# Binder variants against an oxidoreductase molybdopterin-binding domain

The target is an oxidoreductase molybdopterin-binding domain-containing protein from Actinomycetes.

Target sequence: MAGQTVTPLRPSNLLAPRDPEPGTAGTRQGLPINRSAAAAGVDAAELTSPDWRLTVVGEREDRLSLDALRALPQRTERLPIACVEGWSASAEWTGVRLADLVERVGAGDGASVRVVSAQRSGGYRVMEMPAAYVRDPLTLLALRLNGEVLSLDHGFPARIIAPNRPGVWQTKWVARIEVPR

Starting minibinder, the first reference: DEEEFLREVFKMVAETFDRLFQMKSSKERRAYAKESTKDIVEFAAREGYTLTEEEVRDMLFGN

Predicted structure:
């Protein structure tokens, strides 16, 4: 098996949860920030613009405003995210199933996708998500965290949550999703 | 080249993450993640690239 490119099917949170201290996480959303929007080099004005659009492209192209994304069927799931201190924290994530977005543009069942971030630093701005990750019904394009709109540092306007997978596949500040033709 | 470099980095990240699932104590997990972060930074330097510890932690944990 070529690394961890295959979705684990077992439910797993092997890391002991360690909730951030109340009021010490630095945000109202209760999760620590490992890398800020500023450190990632994102343009806050671009991301917060009412003209912001998510582009999803396959056989067809969708260009979705934040309002359009919010109008799509929403899922709320309590999903883990790992922390640098060697533990995971579970939170409630609300958003659109990634599989639903890619189906809208004509994705086949075996299609991987390329997820493109608005971040400007780091060599993982573009990540290929294996088809198994895309098909997982718990993989979300998240718009809200713990009942609130994502903060910029948590990936506003939208981010991938891919449970039990490394953070590099949980892209913040998603700008495009490309399905191979 | 850069594409092959990134593939190897992502493989190292995935292997680190999978190994963390096998550990039972928070102390052991923290030590392993810290050591793996340094290993990945050193690998990048050997290949002629620069990754910071912050960037590697972001690849592992994503928050």
């Amino acid at each position: 098996m070529a690394g961890q490119t295959v979705t684990p099917l077992r439910p797993s949170n092997l890391l002991a949860p360690r909730d951030p201290e109340p009021g010490t996480a630095g945000t109202r959303q209760g999760l620590p920030i490992n890398r800020s929007a500023a450190a990632a080099g994102v343009d806050a004005a671009e991301l917060t613009s009412p003209d912001w659009r998510l582009t999803v492209v396959g056989e067809r192209e969708d260009r979705l405003s934040l309002d359009a994304l919010r109008a799509l069927p929403q899922r709320t799931e309590r999903l883990p995210i790992a922390c640098v201190e060697g533990w995971s924290a579970s939170a409630e994530w609300t958003g659109v199933r990634l599989a639903d977005l890619v189906e809208r543009v004509g994705a086949g069942d075996g299609a991987s996708v390329r997820v493109v971030s608005a971040q400007r630093s780091g060599g993982y701005r573009v990540m290929e998500m294996p088809a198994a990750y895309v098909r997982d019904p718990l993989t979300l394009l998240a718009l809200r965290l713990n009942g609130e709109v994502l903060s910029l540092d948590h990936g506003f306007p939208a981010r991938i949550i891919a449970p039990n997978r490394p953070g590099v596949w949980q892209t913040k500040w998603v700008a495009r999703i490309e399905v191979p033709r | 080249d850069e594409e092959e470099f990134l593939r190897e980095v992502f493989k190292m990240v995935a292997e680190t993450f999978d190994r963390l699932f096998q550990m039972k104590s928070s102390k052991e997990r923290r030590a392993y993640a810290k050591e793996s972060t340094k290993d990945i930074v050193e690998f990048a330097a050997r290949e002629g690239y620069t990754l910071t510890e912050e960037e590697v932690r972001d690849m592992l944990f994503g928050n």

All structures, and all verdicts on whether binding rises, falls or holds, are computed rather than measured.

## 1. M59Q

Q: Is binding up, down or flat after M59Q?

A: Down, by prediction. Met59, in binder helix 3, rests against target Tyr124 and Val168 and forms backbone hydrogen bonds with Gly167 and Val168. The variant has no reliable pose, but polar glutamine may suit this hydrophobic spot poorly.

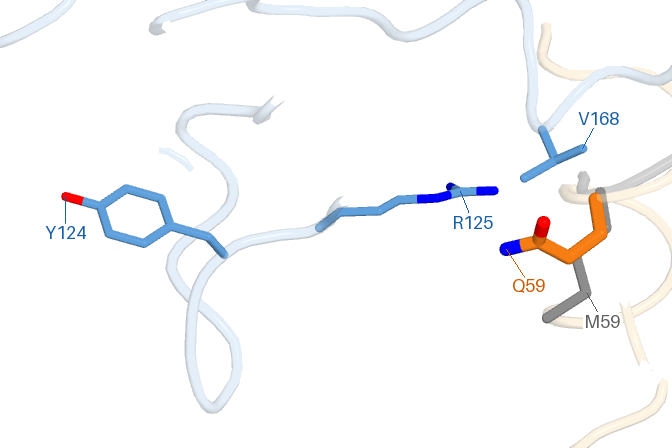
M59Q, with the old side chain gray, the new one orange, and target Tyr124, Arg125 and Val168 blue. Each close-up shows one of several predicted models, with close polar atoms joined by dashes; the text goes by what most predictions agree on, which may be fewer bonds.

## 2. D58V

Q: Does the binder attach better after D58V?

A: No, it is predicted to attach about as before, so Asp58 stays. In helix 3, valine gives up a salt bridge to target Arg35 and a hydrogen bond to Tyr124, yet touches both and adds Asn34. Packing may offset the lost polar bonds.

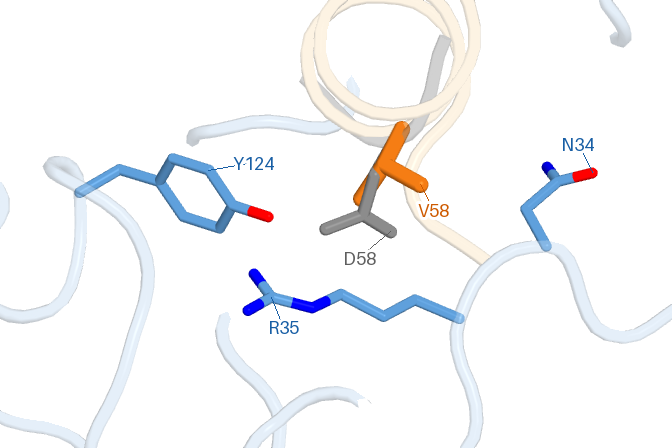
D58V beside target Asn34, Arg35 and Tyr124.

## 3. N63W

Q: Does N63W hold the target more firmly than the reference does?

A: No, about as firmly in the model, and the reference stands. Asn63, the binder's last residue, hydrogen-bonds to the backbones of target Pro32 and Asn34 and touches Ile81. Tryptophan loses the Pro32 bond, adds a backbone bond to target Lys172, and spreads onto Leu31, Ala82, Cys83 and Trp87. The contacts do not explain why this brings no gain.

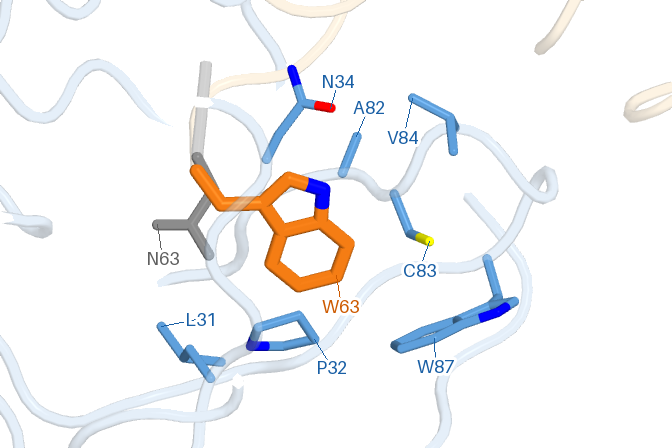
N63W among target Leu31, Pro32, Asn34, Cys83 and Trp87.

## 4. M59H

Q: Might the M59H variant bind more poorly?

A: Yes, poorer binding is expected. It cannot be placed with confidence, but a rigid, polar ring probably replaces flexible methionine badly against target Tyr124 and Val168.

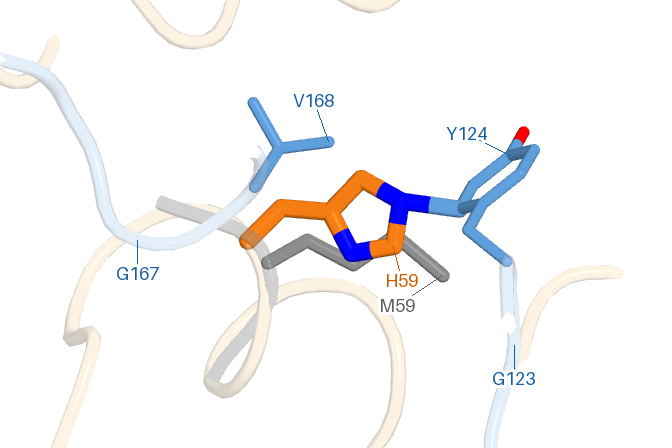
M59H near target Gly123, Tyr124, Gly167 and Val168.

## 5. V13M

Q: Is the V13M variant better, worse or tied?

A: A predicted tie, so Val13 stays. Either side chain reaches from helix 1 to target Pro166, and methionine's extra length finds no new partner.

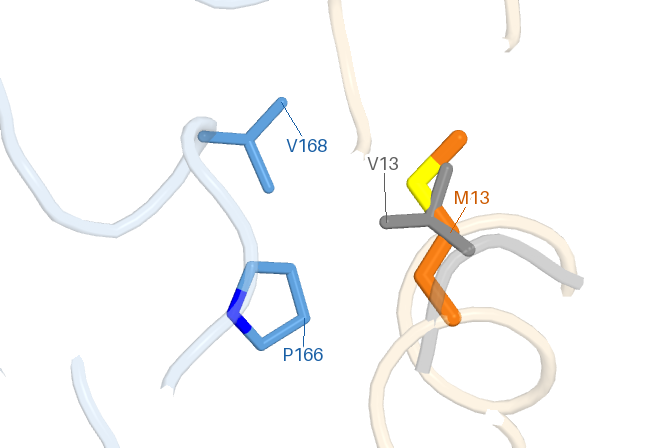
V13M beside target Pro166 and Val168.

## 6. M59R

Q: Up, down or flat: where does M59R take binding?

A: Predicted binding goes down, and no trustworthy pose emerges. A charge is likely costly where methionine nestles against target Tyr124 and Val168.

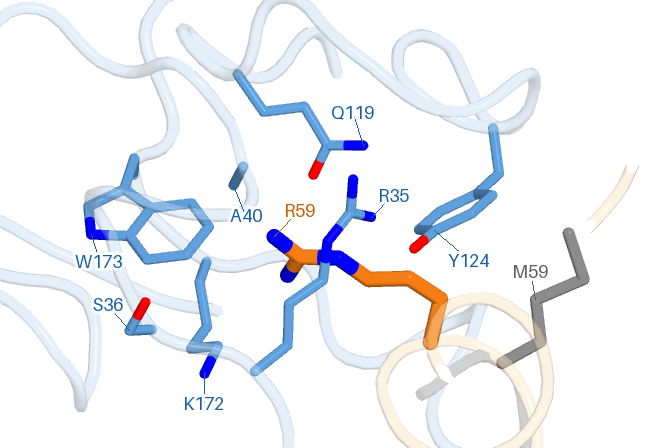
M59R laid onto the reference pose, with target Arg35, Tyr124 and Lys172.

## 7. N63K

Q: Could you say whether N63K improves attachment?

A: Modelled attachment is about as before, so the substitution is set aside. Lysine lies along target Pro32, Ile81 and Cys83, and its backbone bonds to Asn34 and Lys172. Losing the Pro32 hydrogen bond, along with binder Met59's packing against target Val168, may cancel the gains.

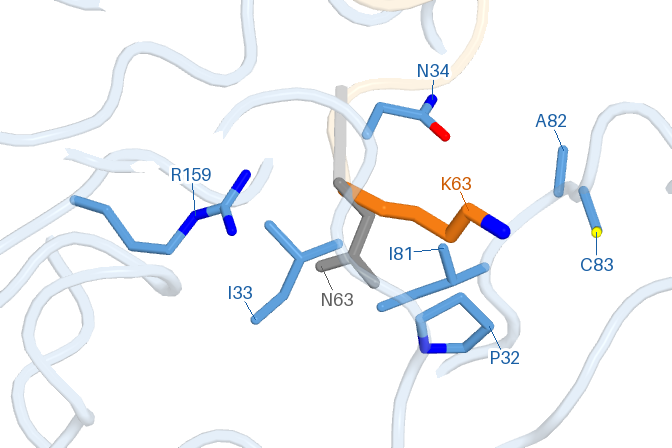
N63K among target Pro32, Asn34, Ile81 and Cys83.

## 8. D18Y

Q: Does D18Y leave the target more firmly bound?

A: No, computed binding is similar, and Asp18 stays. This helix 1 residue only grazes target Gln4. Tyrosine reaches target Pro166 and hydrogen-bonds to the Asn164 backbone, but these additions apparently contribute little.

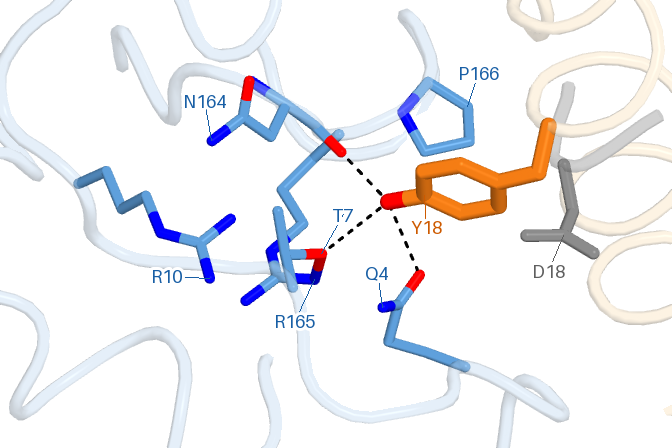
D18Y with target Gln4, Asn164 and Pro166.

## 9. G62V

Q: Should the G62V variant bind more poorly?

A: No, similar binding is expected, and Gly62 stays. In the binder's terminal loop, valine trades a backbone hydrogen bond to target Arg159 for contact with Gly167. Binder Asp58 also loses its hydrogen bond to target Tyr124. The exchange seems roughly even.

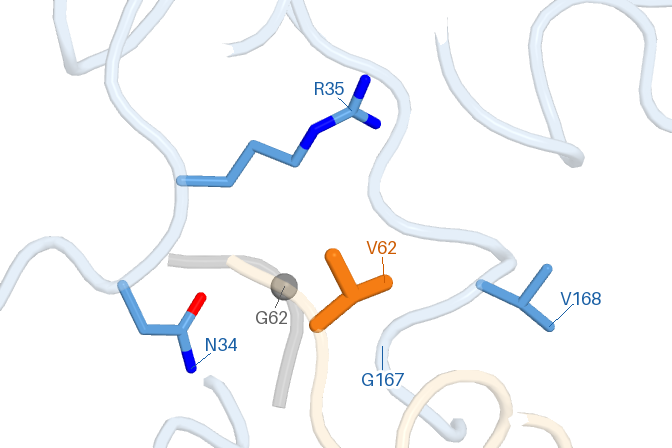
G62V near target Asn34, Arg35, Gly167 and Val168.

## 10. M59K

Q: Which tag fits M59K: better, worse or tie?

A: Worse, by prediction, again without a dependable pose. Lysine is long and flexible like methionine, so its charge is the likely problem beside target Tyr124 and Val168. Glutamine, histidine and arginine suggest the same preference for a nonpolar side chain.

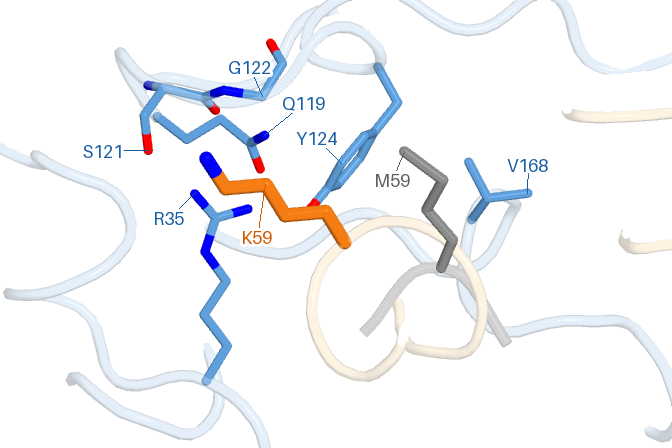
M59K laid onto the reference pose, with target Arg35, Tyr124 and Val168.

## 11. N63L

Q: After N63L, is binding up, down or flat?

A: Up, by prediction, and this variant becomes the reference. Leucine settles against target Leu31, Pro32, Asn34, Ile81 and Cys83. Its backbone keeps the bond to Asn34 and adds one to target Lys172. This largely nonpolar patch plausibly suits leucine better than asparagine, while the ties with tryptophan and lysine suggest that merely reaching it is not enough.

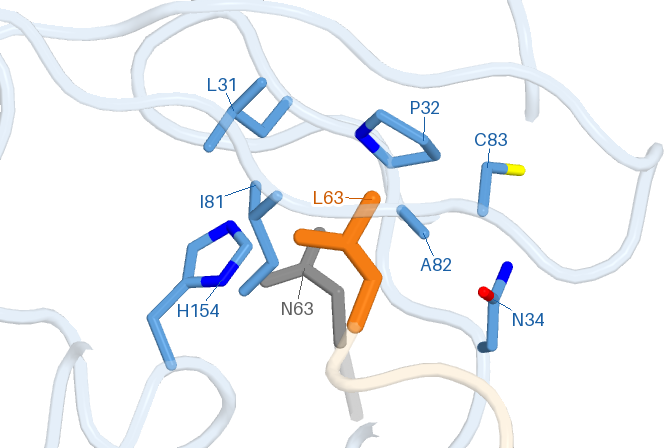
N63L among target Leu31, Pro32, Asn34, Ile81 and Cys83.

## 12. E55Y

Q: With E55Y, does the binder attach better than before?

A: No, it is predicted to attach less well, so Glu55 stays. In the reference, this helix 3 residue hydrogen-bonds to the backbone of target Gly122. Tyrosine keeps that bond and leans on Gly122 and Tyr124. However, binder Phe10 loses contact with target Val168 and Trp169, and binder Asp18 with target Val6, which may outweigh the local gain.

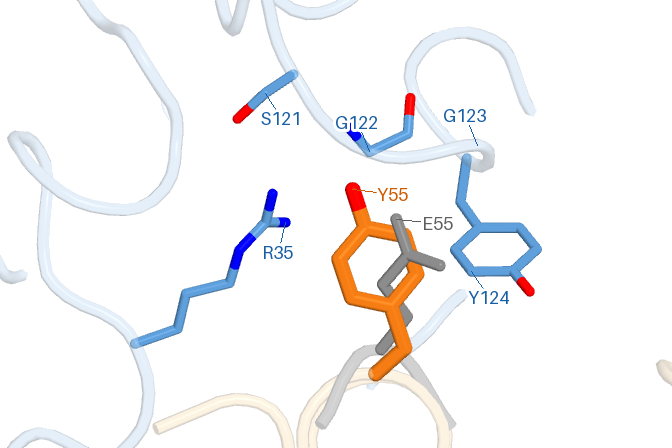
E55Y beside target Arg35, Gly122 and Tyr124.

## 13. F21K

Q: Is the target held more firmly with F21K?

A: Yes, more firmly in the model, and F21K joins N63L in the reference. Phe21, in helix 1, sits against target Leu15 and Asn164, whereas lysine only brushes Asn164. That alone does not explain the gain. Shifts elsewhere may help: binder Asp58 gains a salt bridge to target Lys172, and binder Leu63 a backbone bond to target Arg35.

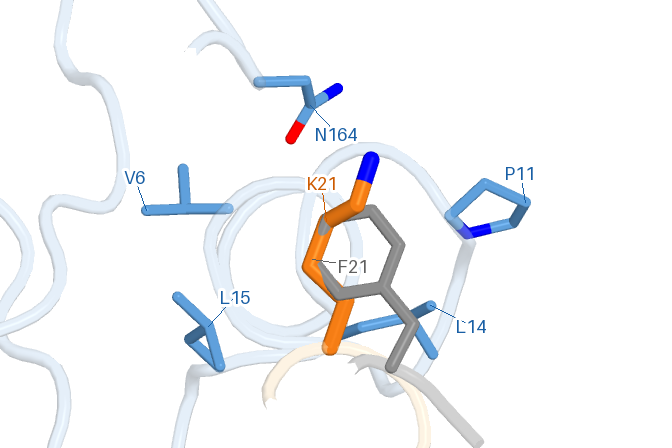
F21K near target Leu14, Leu15 and Asn164.

## 14. D58P

Q: Might D58P be expected to weaken binding?

A: No, better binding is expected, and D58P is carried forward. Proline gives up salt bridges to target Arg35 and Lys172, but still contacts Arg35 and Tyr124 and hydrogen-bonds to the latter through its backbone. Binder Gly62 gains a backbone bond to target Ala82. Valine only tied here, in an earlier reference, so proline's rigidity may help position the binder's tail.

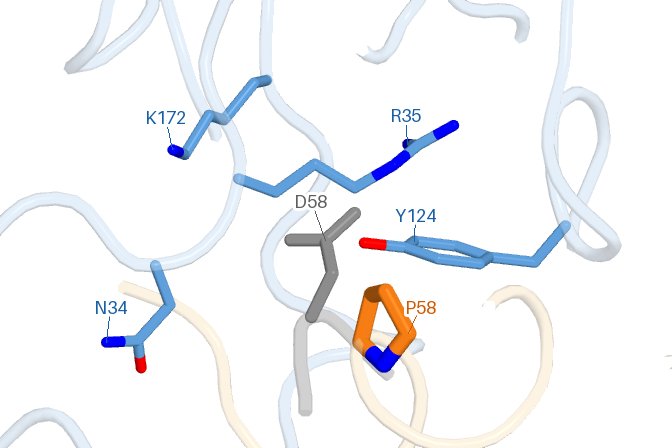
D58P with target Asn34, Arg35, Tyr124 and Lys172.

## 15. L63I

Q: Better, worse or tie for the L63I variant?

A: Far worse, by prediction, so Leu63 stays. Isoleucine still touches target Pro32, Ile81, Ala82 and Cys83, but loses contact with Leu31 and Asn34 and the hydrogen bonds to Asn34 and Lys172. The two side chains are the same size, so branching closer to the backbone probably spoils the fit.

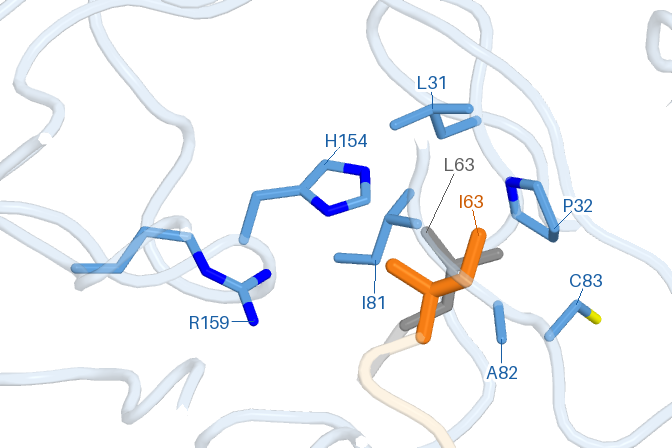
L63I among target Leu31, Pro32, Ile81, Ala82 and Cys83.

## What the target wants from a binder

The best design combines F21K, D58P and N63L. It is predicted to bind far better than the start, with a confidently modelled interface.

Final sequence: DEEEFLREVFKMVAETFDRLKQMKSSKERRAYAKESTKDIVEFAAREGYTLTEEEVRPMLFGL

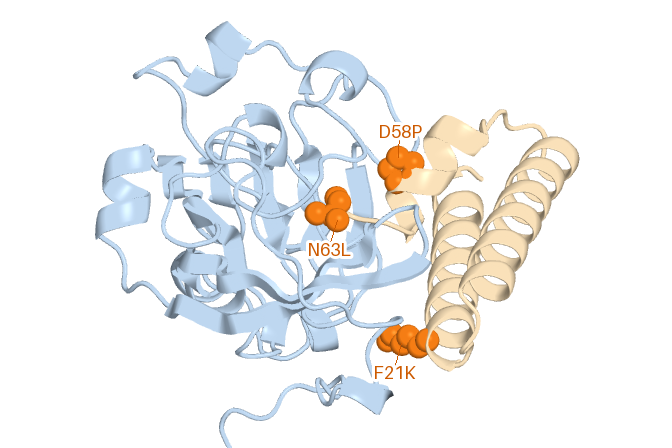
The final complex, target pale blue and binder pale orange, with F21K, D58P and N63L as orange spheres.

The predictions favor a binder whose C-terminal stretch pairs nonpolar packing with backbone hydrogen bonds. Binder Met59 lies against target Tyr124 and Val168, while binder Met59 and Leu60 both bond to the backbone of target Gly167. Binder Phe61 covers target Ala82 to Val84, and binder Leu63 fits the patch around target Leu31, Pro32 and Ile81. At binder position 58, proline is preferred even at the cost of salt bridges.

Helix 1 supplies aromatic contacts, though no variant tests them: binder Phe10 meets target Tyr124, Met127, Val168 and Trp169, and binder Phe17 meets target Leu15, Ala82, Arg165 and Pro166. At binder position 21, lysine is favored over phenylalanine. In the final model it touches target Leu15 and hydrogen-bonds to the Asn164 backbone.

The predictions argue against polar or charged residues at binder position 59, isoleucine at 63 and tyrosine at 55. The larger side chains tried at 13, 18 and 62 bring no advantage, so a well-fitting shape appears to matter more than added bulk.